The target is the ATP-dependent dethiobiotin synthetase BioD from Legionella.

Target sequence: MKRFFITGTDTDCGKTYATCSLLDTLNQRQNKAIGLKPVATGCVEQNGQLYSEDALLIQENNRNQTLNINKWSFKPPVSPHIAAKEAGTLITTGDIIRFCNSEPFQNNDIMLIEGAGGLLVPFNEEETWVDFLRQTAIPVIVVVGMRLGCINHALMTAEVLRANQIECAGWIANCLDNNMLYLKENLSIITTKMNMPRLATIPYKGKVTGLSEQSMLQAC

Starting minibinder: SDYFAQFGTRADLSDLISRLERKRDNIKEAIASGKSPSLSPEQLQGSLAIVQRLIARAKAERKRRFGN

Predicted structure:
Amino acid sequence: MKRFFITGTDTDCGKTYATCSLLDTLNQRQNKAIGLKPVATGCVEQNGQLYSEDALLIQENNRNQTLNINKWSFKPPVSPHIAAKEAGTLITTGDIIRFCNSEPFQNNDIMLIEGAGGLLVPFNEEETWVDFLRQTAIPVIVVVGMRLGCINHALMTAEVLRANQIECAGWIANCLDNNMLYLKENLSIITTKMNMPRLATIPYKGKVTGLSEQSMLQAC
Amino acid sequence: SDYFAQFGTRADLSDLISRLERKRDNIKEAIASGKSPSLSPEQLQGSLAIVQRLIARAKAERKRRFGN
């Protein structure tokens, strides 16, 4: 089974839409793909229980929609470290790895693991998603929300990955604004400086196009 | 960004709504049968409520953009 970690360059980059669009595309192309959302914050409370809308949307794009793909859910829209501490919960890299290795998930060819927040967001006092990625050697897919400031955020994310020797499968251009000035020029400079392939583009109000499954799967 | 707003066509949004409606019905069946591999009855009821909210939001977006 090949695994990928989905991260975004900033808040509202469209990470969950990109994850769901990837799952839909991969499953339509005769792959067995599953999406996971292990840790979620900003969850909705119903009947004394917490639910991640992101996790429910991801689960809807899975072949088996009865599996629980979210283990840690927190109400406050804050760093997972703060949310877990307030709930009296400790989340370790080992706990996340154990959840992702749960036996029901293993009947798949491809696993997409959606992060919570950015790469350097801690889930305890000592560990971030970088620690999870270094321990698992899971390659990263970077979702870039194409809007003002996207170059800086994309290159900062890429620098964190490079500095920590984390393998990158590539990036996805999520075109969030039909009126973005100089879209082609922004795409070009990010392609040049990211030092990883652009795996796909999500057009404004569109579905994933140009997915290079070969490039994505070879990064593993 | 708004998840439902990223769907480009009425057909794509209607397909999402149909899939969410099947998810709703599967949860209702799991509640009725008492069978779920990973969720308690309380978790199933809460999941049902959230899926119904997602359906309502997706239908509202479809009506806003396409008139029905």

All structures and binding effects are computed rather than measured.

## Candidate 1: L20H

L20H, in binder helix 1, greatly reduces predicted binding. The leucine rests against target E60, whereas the histidine variant cannot be placed reliably on the target. A polar ring may fit poorly where an aliphatic side chain sits. The starting design remains the incumbent.

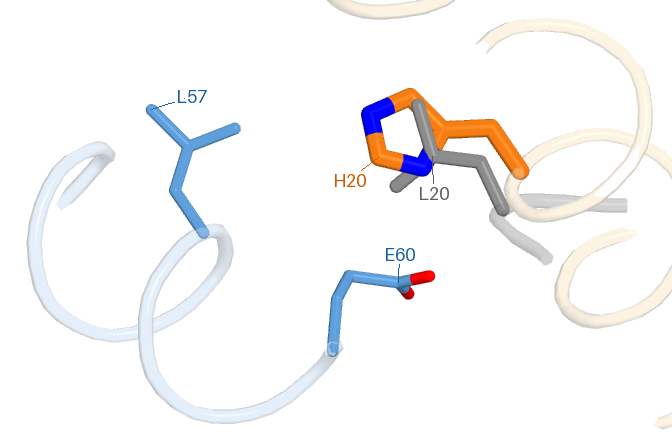
L20H beside target L57 and E60, with the old side chain gray, the new one orange and target residues blue. These views use one predicted model apiece and draw its polar contacts as dashes; the text counts only contacts that most of the models share.

## Candidate 2: P37K

Predicted binding is essentially unchanged by P37K, in the loop between the binder's helices. Proline only grazes target T66, and lysine finds no lasting partner, so the position appears to contribute little. The change is not kept.

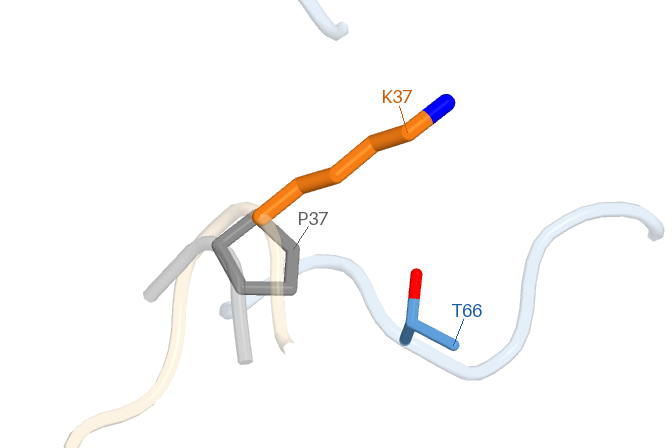
P37K with target T66.

## Candidate 3: Q43K

With Q43K, in binder helix 2, predicted binding is improved. The glutamine residue hydrogen-bonds to target Y51 through its backbone. Lysine lies against Y51 and bonds to the backbone of target L50, probably because it combines a long hydrocarbon stem with a terminal donor. Although binder R53 loses its salt bridge to target E53, this candidate becomes the incumbent.

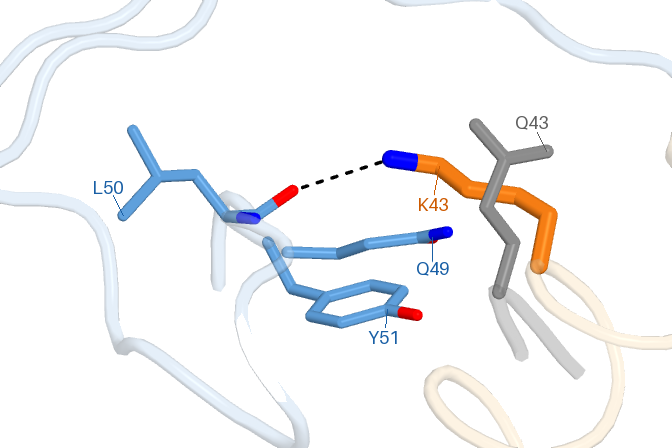
Q43K with target Q49, L50 and Y51.

## Candidate 4: L39K

L39K, in the binder's interhelical loop, reduces predicted binding and is discarded. Leucine leans on target N68, while lysine holds no stable contact. Binder K43 also loses target L50 and Y51, and binder K23 its bond to target Q59. Contacts gained by binder R53 and L54 apparently do not compensate.

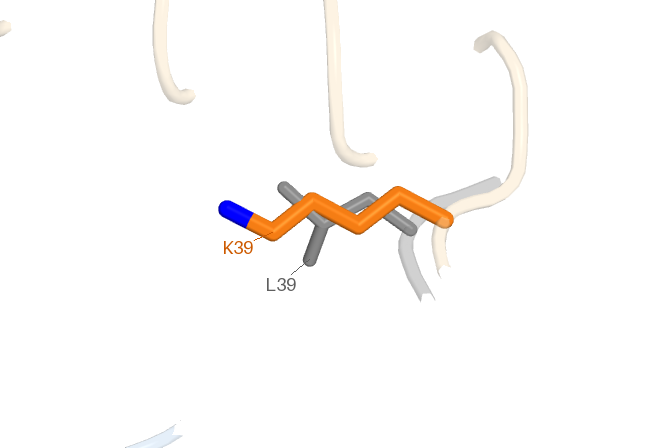
L39K, with the old binder superimposed on the new pose.

## Candidate 5: Q6L

Predicted binding is sharply reduced by Q6L, in the binder's N-terminal loop. Leucine preserves the contact with target Y17 but cannot reproduce glutamine's hydrogen bond to target N174. The backbone bond from binder A5 to target K205 also disappears, suggesting that the amide helps position the loop. Q6 stays.

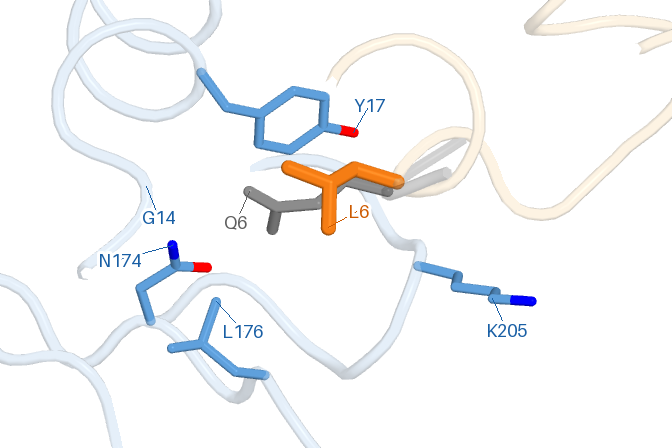
Q6L among target G14, Y17, N174, L176 and K205.

## Candidate 6: F7W

Enlarging the neighbouring binder residue with F7W reduces predicted binding. Phenylalanine contacts target Y17, and tryptophan reaches target L57 as well. However, binder Y3 gives up its packing against target T16, Y17 and C20 while gaining a hydrogen bond to target D54. The larger ring may displace Y3, and the incumbent stands.

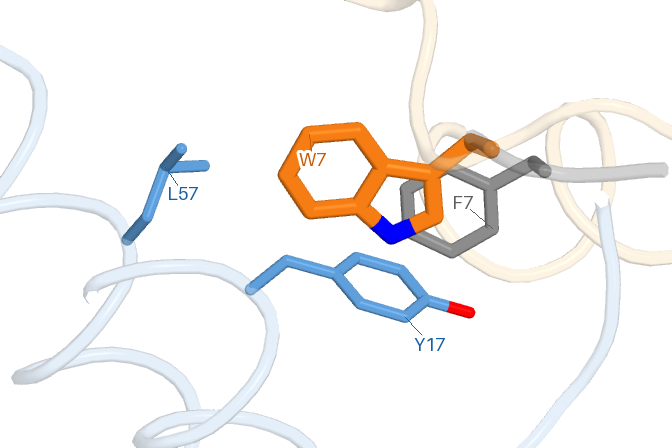
F7W with target Y17 and L57.

## Candidate 7: R19E

The charge reversal R19E, in binder helix 1, greatly reduces predicted binding. Arginine forms salt bridges with target D24 and E60 and lies along E60. The glutamate variant has no dependable bound arrangement, consistent with repulsion from this acidic patch. R19 is retained.

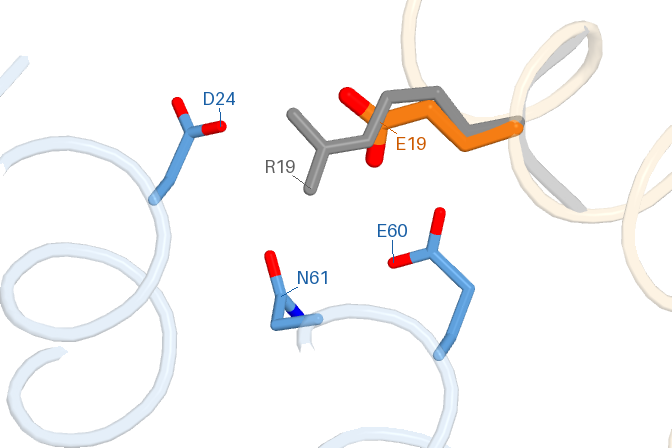
R19E overlaid on the incumbent's pose, with target D24, E60 and N61.

## Candidate 8: Q6S

With Q6S in the binder's N-terminal loop, predicted binding is reduced, and the change is dropped. Serine still meets target Y17 but lacks the hydrogen bond to target N174. Since leucine also loses that bond, the position seems to need glutamine's reach as well as its polarity.

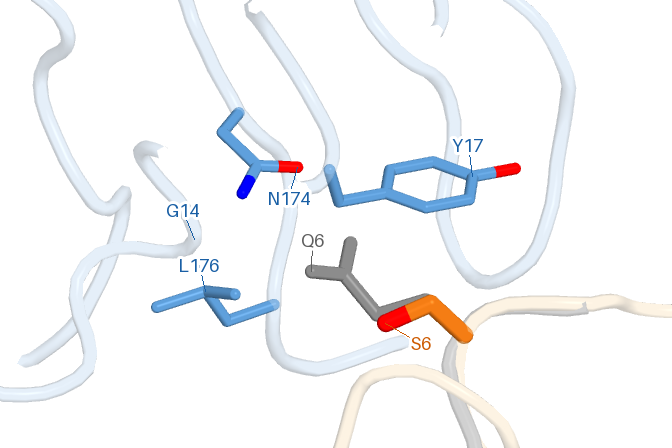
Q6S with target G14, Y17, N174 and L176.

## Candidate 9: A5G

A5G leaves predicted binding about the same and is not adopted. This binder loop residue hydrogen-bonds to target K205 through its backbone, as glycine also does. The methyl group therefore appears dispensable.

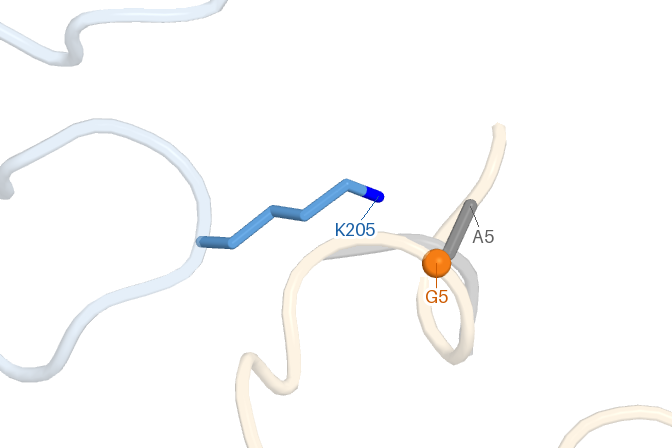
A5G with target K205.

## Candidate 10: S38A

Predicted binding is effectively unchanged with S38A, in the binder's interhelical loop. Serine hydrogen-bonds to the backbone of target T66 and N68, whereas alanine merely brushes T66. These bonds may offer little advantage over bonds to water. The incumbent keeps serine.

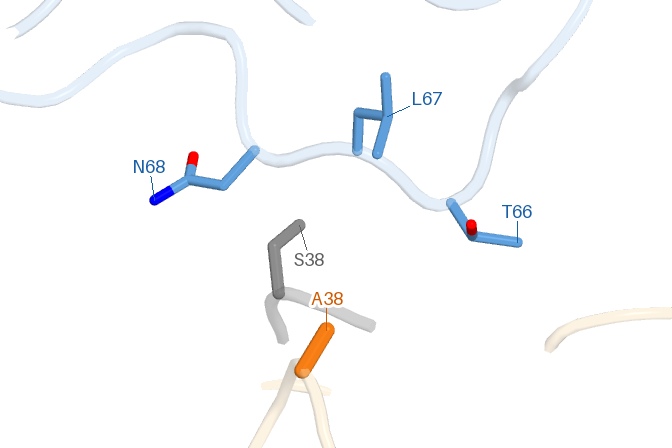
S38A with target T66, L67 and N68.

## Candidate 11: R19D

A large reduction in predicted binding follows R19D, which is rejected. In place of the binder arginine's salt bridges to target D24 and E60, there is no reliably modelled complex. Aspartate behaves like the longer glutamate, which suggests that an acid of either length is unsuitable here.

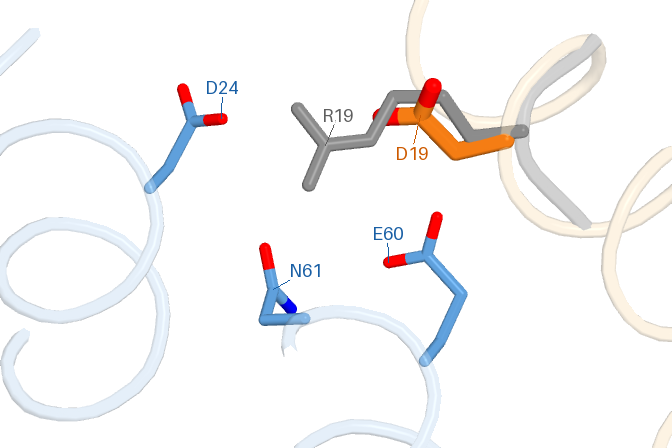
R19D overlaid on the incumbent's pose, with target D24, E60 and N61.

## Candidate 12: A5M

A5M, in the binder's N-terminal loop, reduces predicted binding. The backbone hydrogen bond to target K205 gives way to a marginal contact, and binder R19 loses its salt bridge to target E60. Methionine may shift how the binder sits, with effects beyond the loop. Alanine is kept.

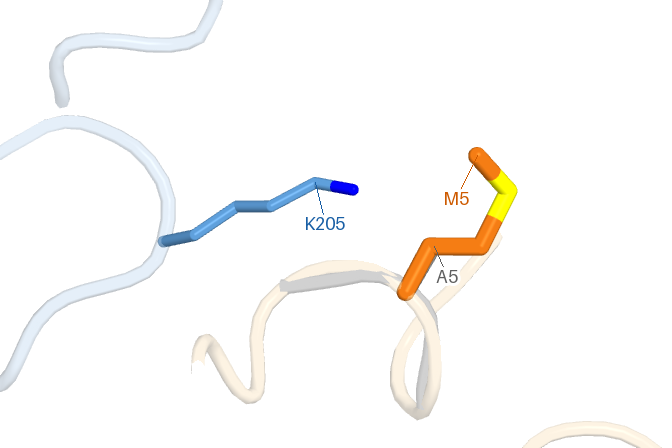
A5M with target K205.

## Candidate 13: R19I

Predicted binding is greatly reduced by R19I, so the incumbent holds. Isoleucine still touches target E60 but cannot pair with its charge or that of target D24. Binder K23 now bridges to E60 and loses target Q59, while binder K43 loses its bond to target L50. Even a neutral replacement is costly, implying that arginine's charge pairing matters in itself.

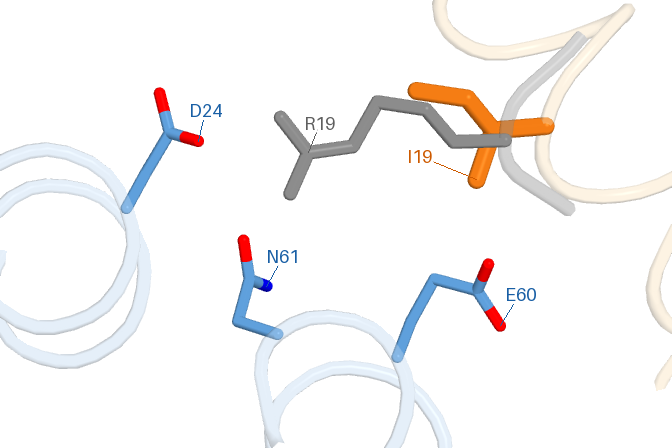
R19I with target D24, E60 and N61.

## Candidate 14: E42K

E42K, early in binder helix 2, reduces predicted binding and is not retained. Glutamate only skims target Q49 and Y51, while lysine settles against target N47 and bonds to its backbone. Binder F4 gains a contact with target L57, but binder L54 loses it, R19 stops packing against target E60, and K23 loses its bond to target Q59. These distant losses plausibly outweigh the gains.

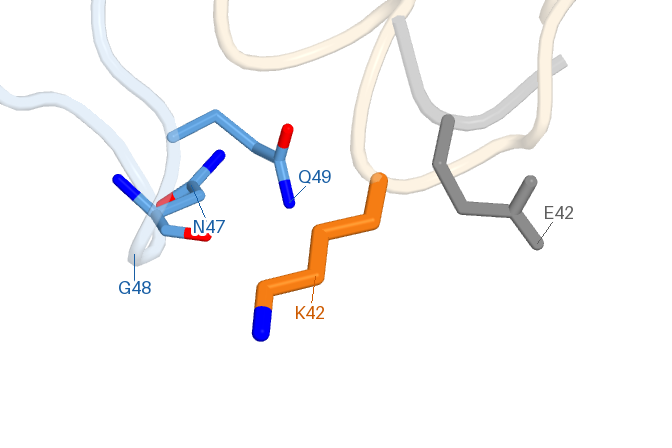
E42K with target N47, G48 and Q49.

## Candidate 15: S47Q

S47Q, in binder helix 2, improves predicted binding. Serine scarcely reaches target Y51 and L56, whereas glutamine fits against them. The longer side chain probably covers more of this aromatic and aliphatic surface, with no new hydrogen bond apparent. The incumbent is now Q43K+S47Q.

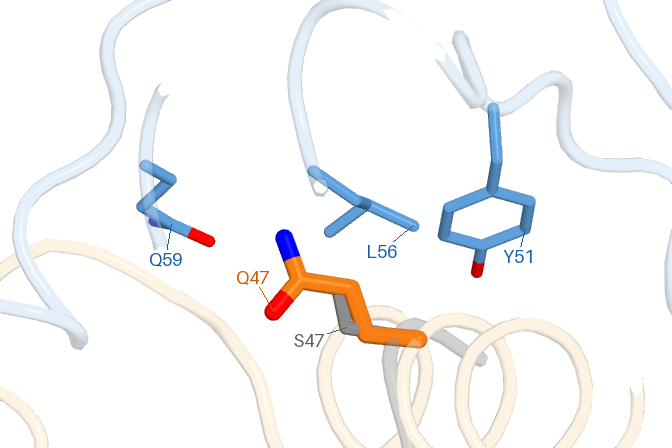
S47Q with target Y51, L56 and Q59.

## Candidate 16: S38R

With S38R in the binder's interhelical loop, predicted binding is about unchanged. In this incumbent, serine makes only glancing contact with target T66, L67 and N68. Arginine lies against target L67 and P104, and binder S1 gains a backbone bond to target D12, but binder K23 loses its bond to the backbone of target Q65. The effects may cancel, and the change is left out.

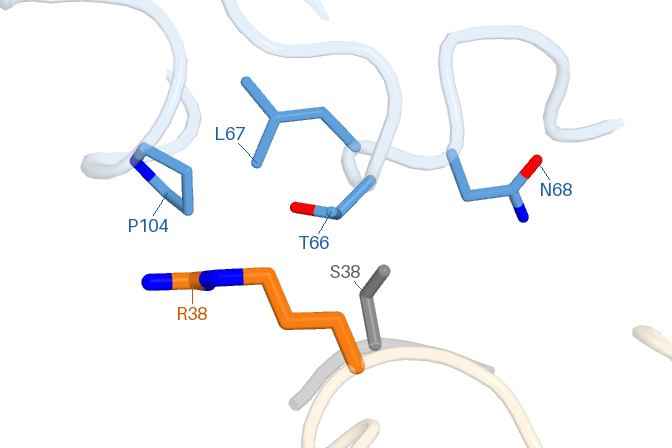
S38R with target T66, L67, N68 and P104.

## Candidate 17: K23F

Predicted binding is improved by K23F, in binder helix 1. Lysine contacts target L56 and E60 and hydrogen-bonds to target Q59 and the Q65 backbone. Phenylalanine forgoes those bonds and spreads across L56, Q59, E60 and Q65, whose hydrocarbon portions may suit a flat ring. Binder S1 also gains a backbone bond to target D12, and binder L39 a contact with target T66. K23F joins the incumbent.

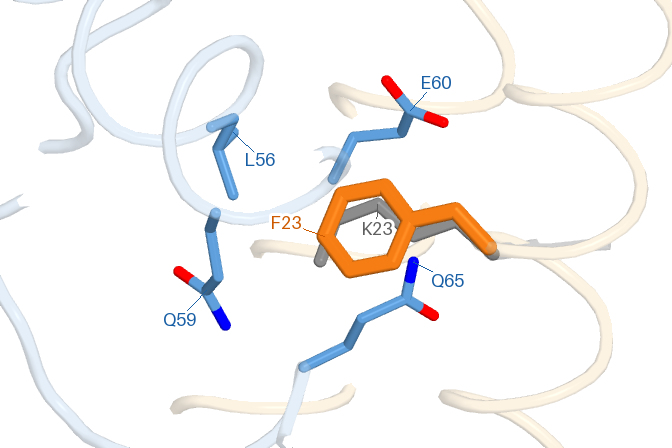
K23F with target L56, Q59, E60 and Q65.

## Candidate 18: A5K

A5K, in the binder's N-terminal loop, leaves predicted binding essentially unchanged and is not kept. Alanine now only grazes target K205, as does lysine, and binder S1 loses its bond to target D12 without evident cost. The local contacts do not explain why lysine is tolerated here while methionine is unfavorable in an earlier incumbent.

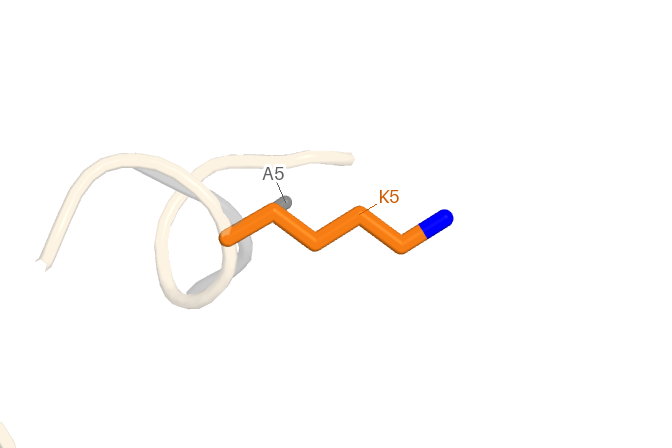
Close-up of A5K in the binder.

## Final design

The best design is Q43K+S47Q+K23F. Its predicted binding is greatly improved over the start, and its interface is modelled with confidence.

Final sequence: SDYFAQFGTRADLSDLISRLERFRDNIKEAIASGKSPSLSPEKLQGQLAIVQRLIARAKAERKRRFGN

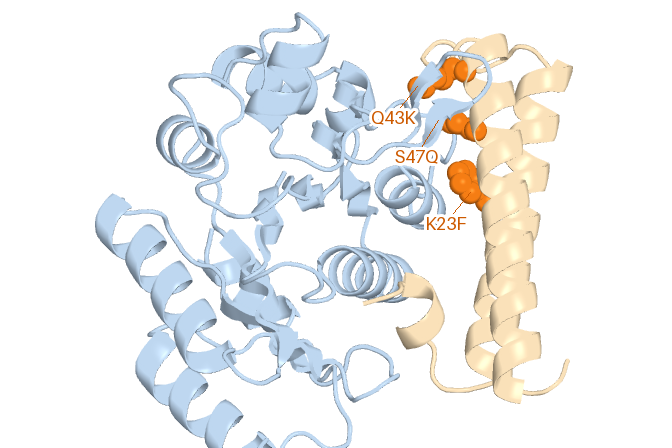
The final complex, with the target pale blue, the binder pale orange and the side chains changed by Q43K+S47Q+K23F as orange spheres.

## What the predictions favor

On binder helix 1, the predictions favor arginine at 19, facing target D24 and E60, with leucine at 20 and phenylalanine at 23 covering the adjoining surface. On helix 2, they favor side chains long enough to lie against the target: lysine at 43 on target Y51, and glutamine at 47 on target Y51 and L56. Binder I50, L54 and R57 also contact the target but are untested.

In the binder's loops, the preferred residues are glutamine at 6, phenylalanine at 7, which leaves the packing of Y3 intact, and leucine at 39. The bond from Q6 to target N174 is absent from the final model, so that explanation for the preference remains tentative. Binder positions 37 and 38 tolerate the changes tried, and position 5 accepts glycine or lysine.

The predictions argue most strongly against an acid or isoleucine at binder position 19, histidine at 20 and leucine at 6. They also disfavor methionine at 5, serine at 6 and lysine at 39, along with changes such as F7W and E42K that add a local contact while disturbing established ones elsewhere.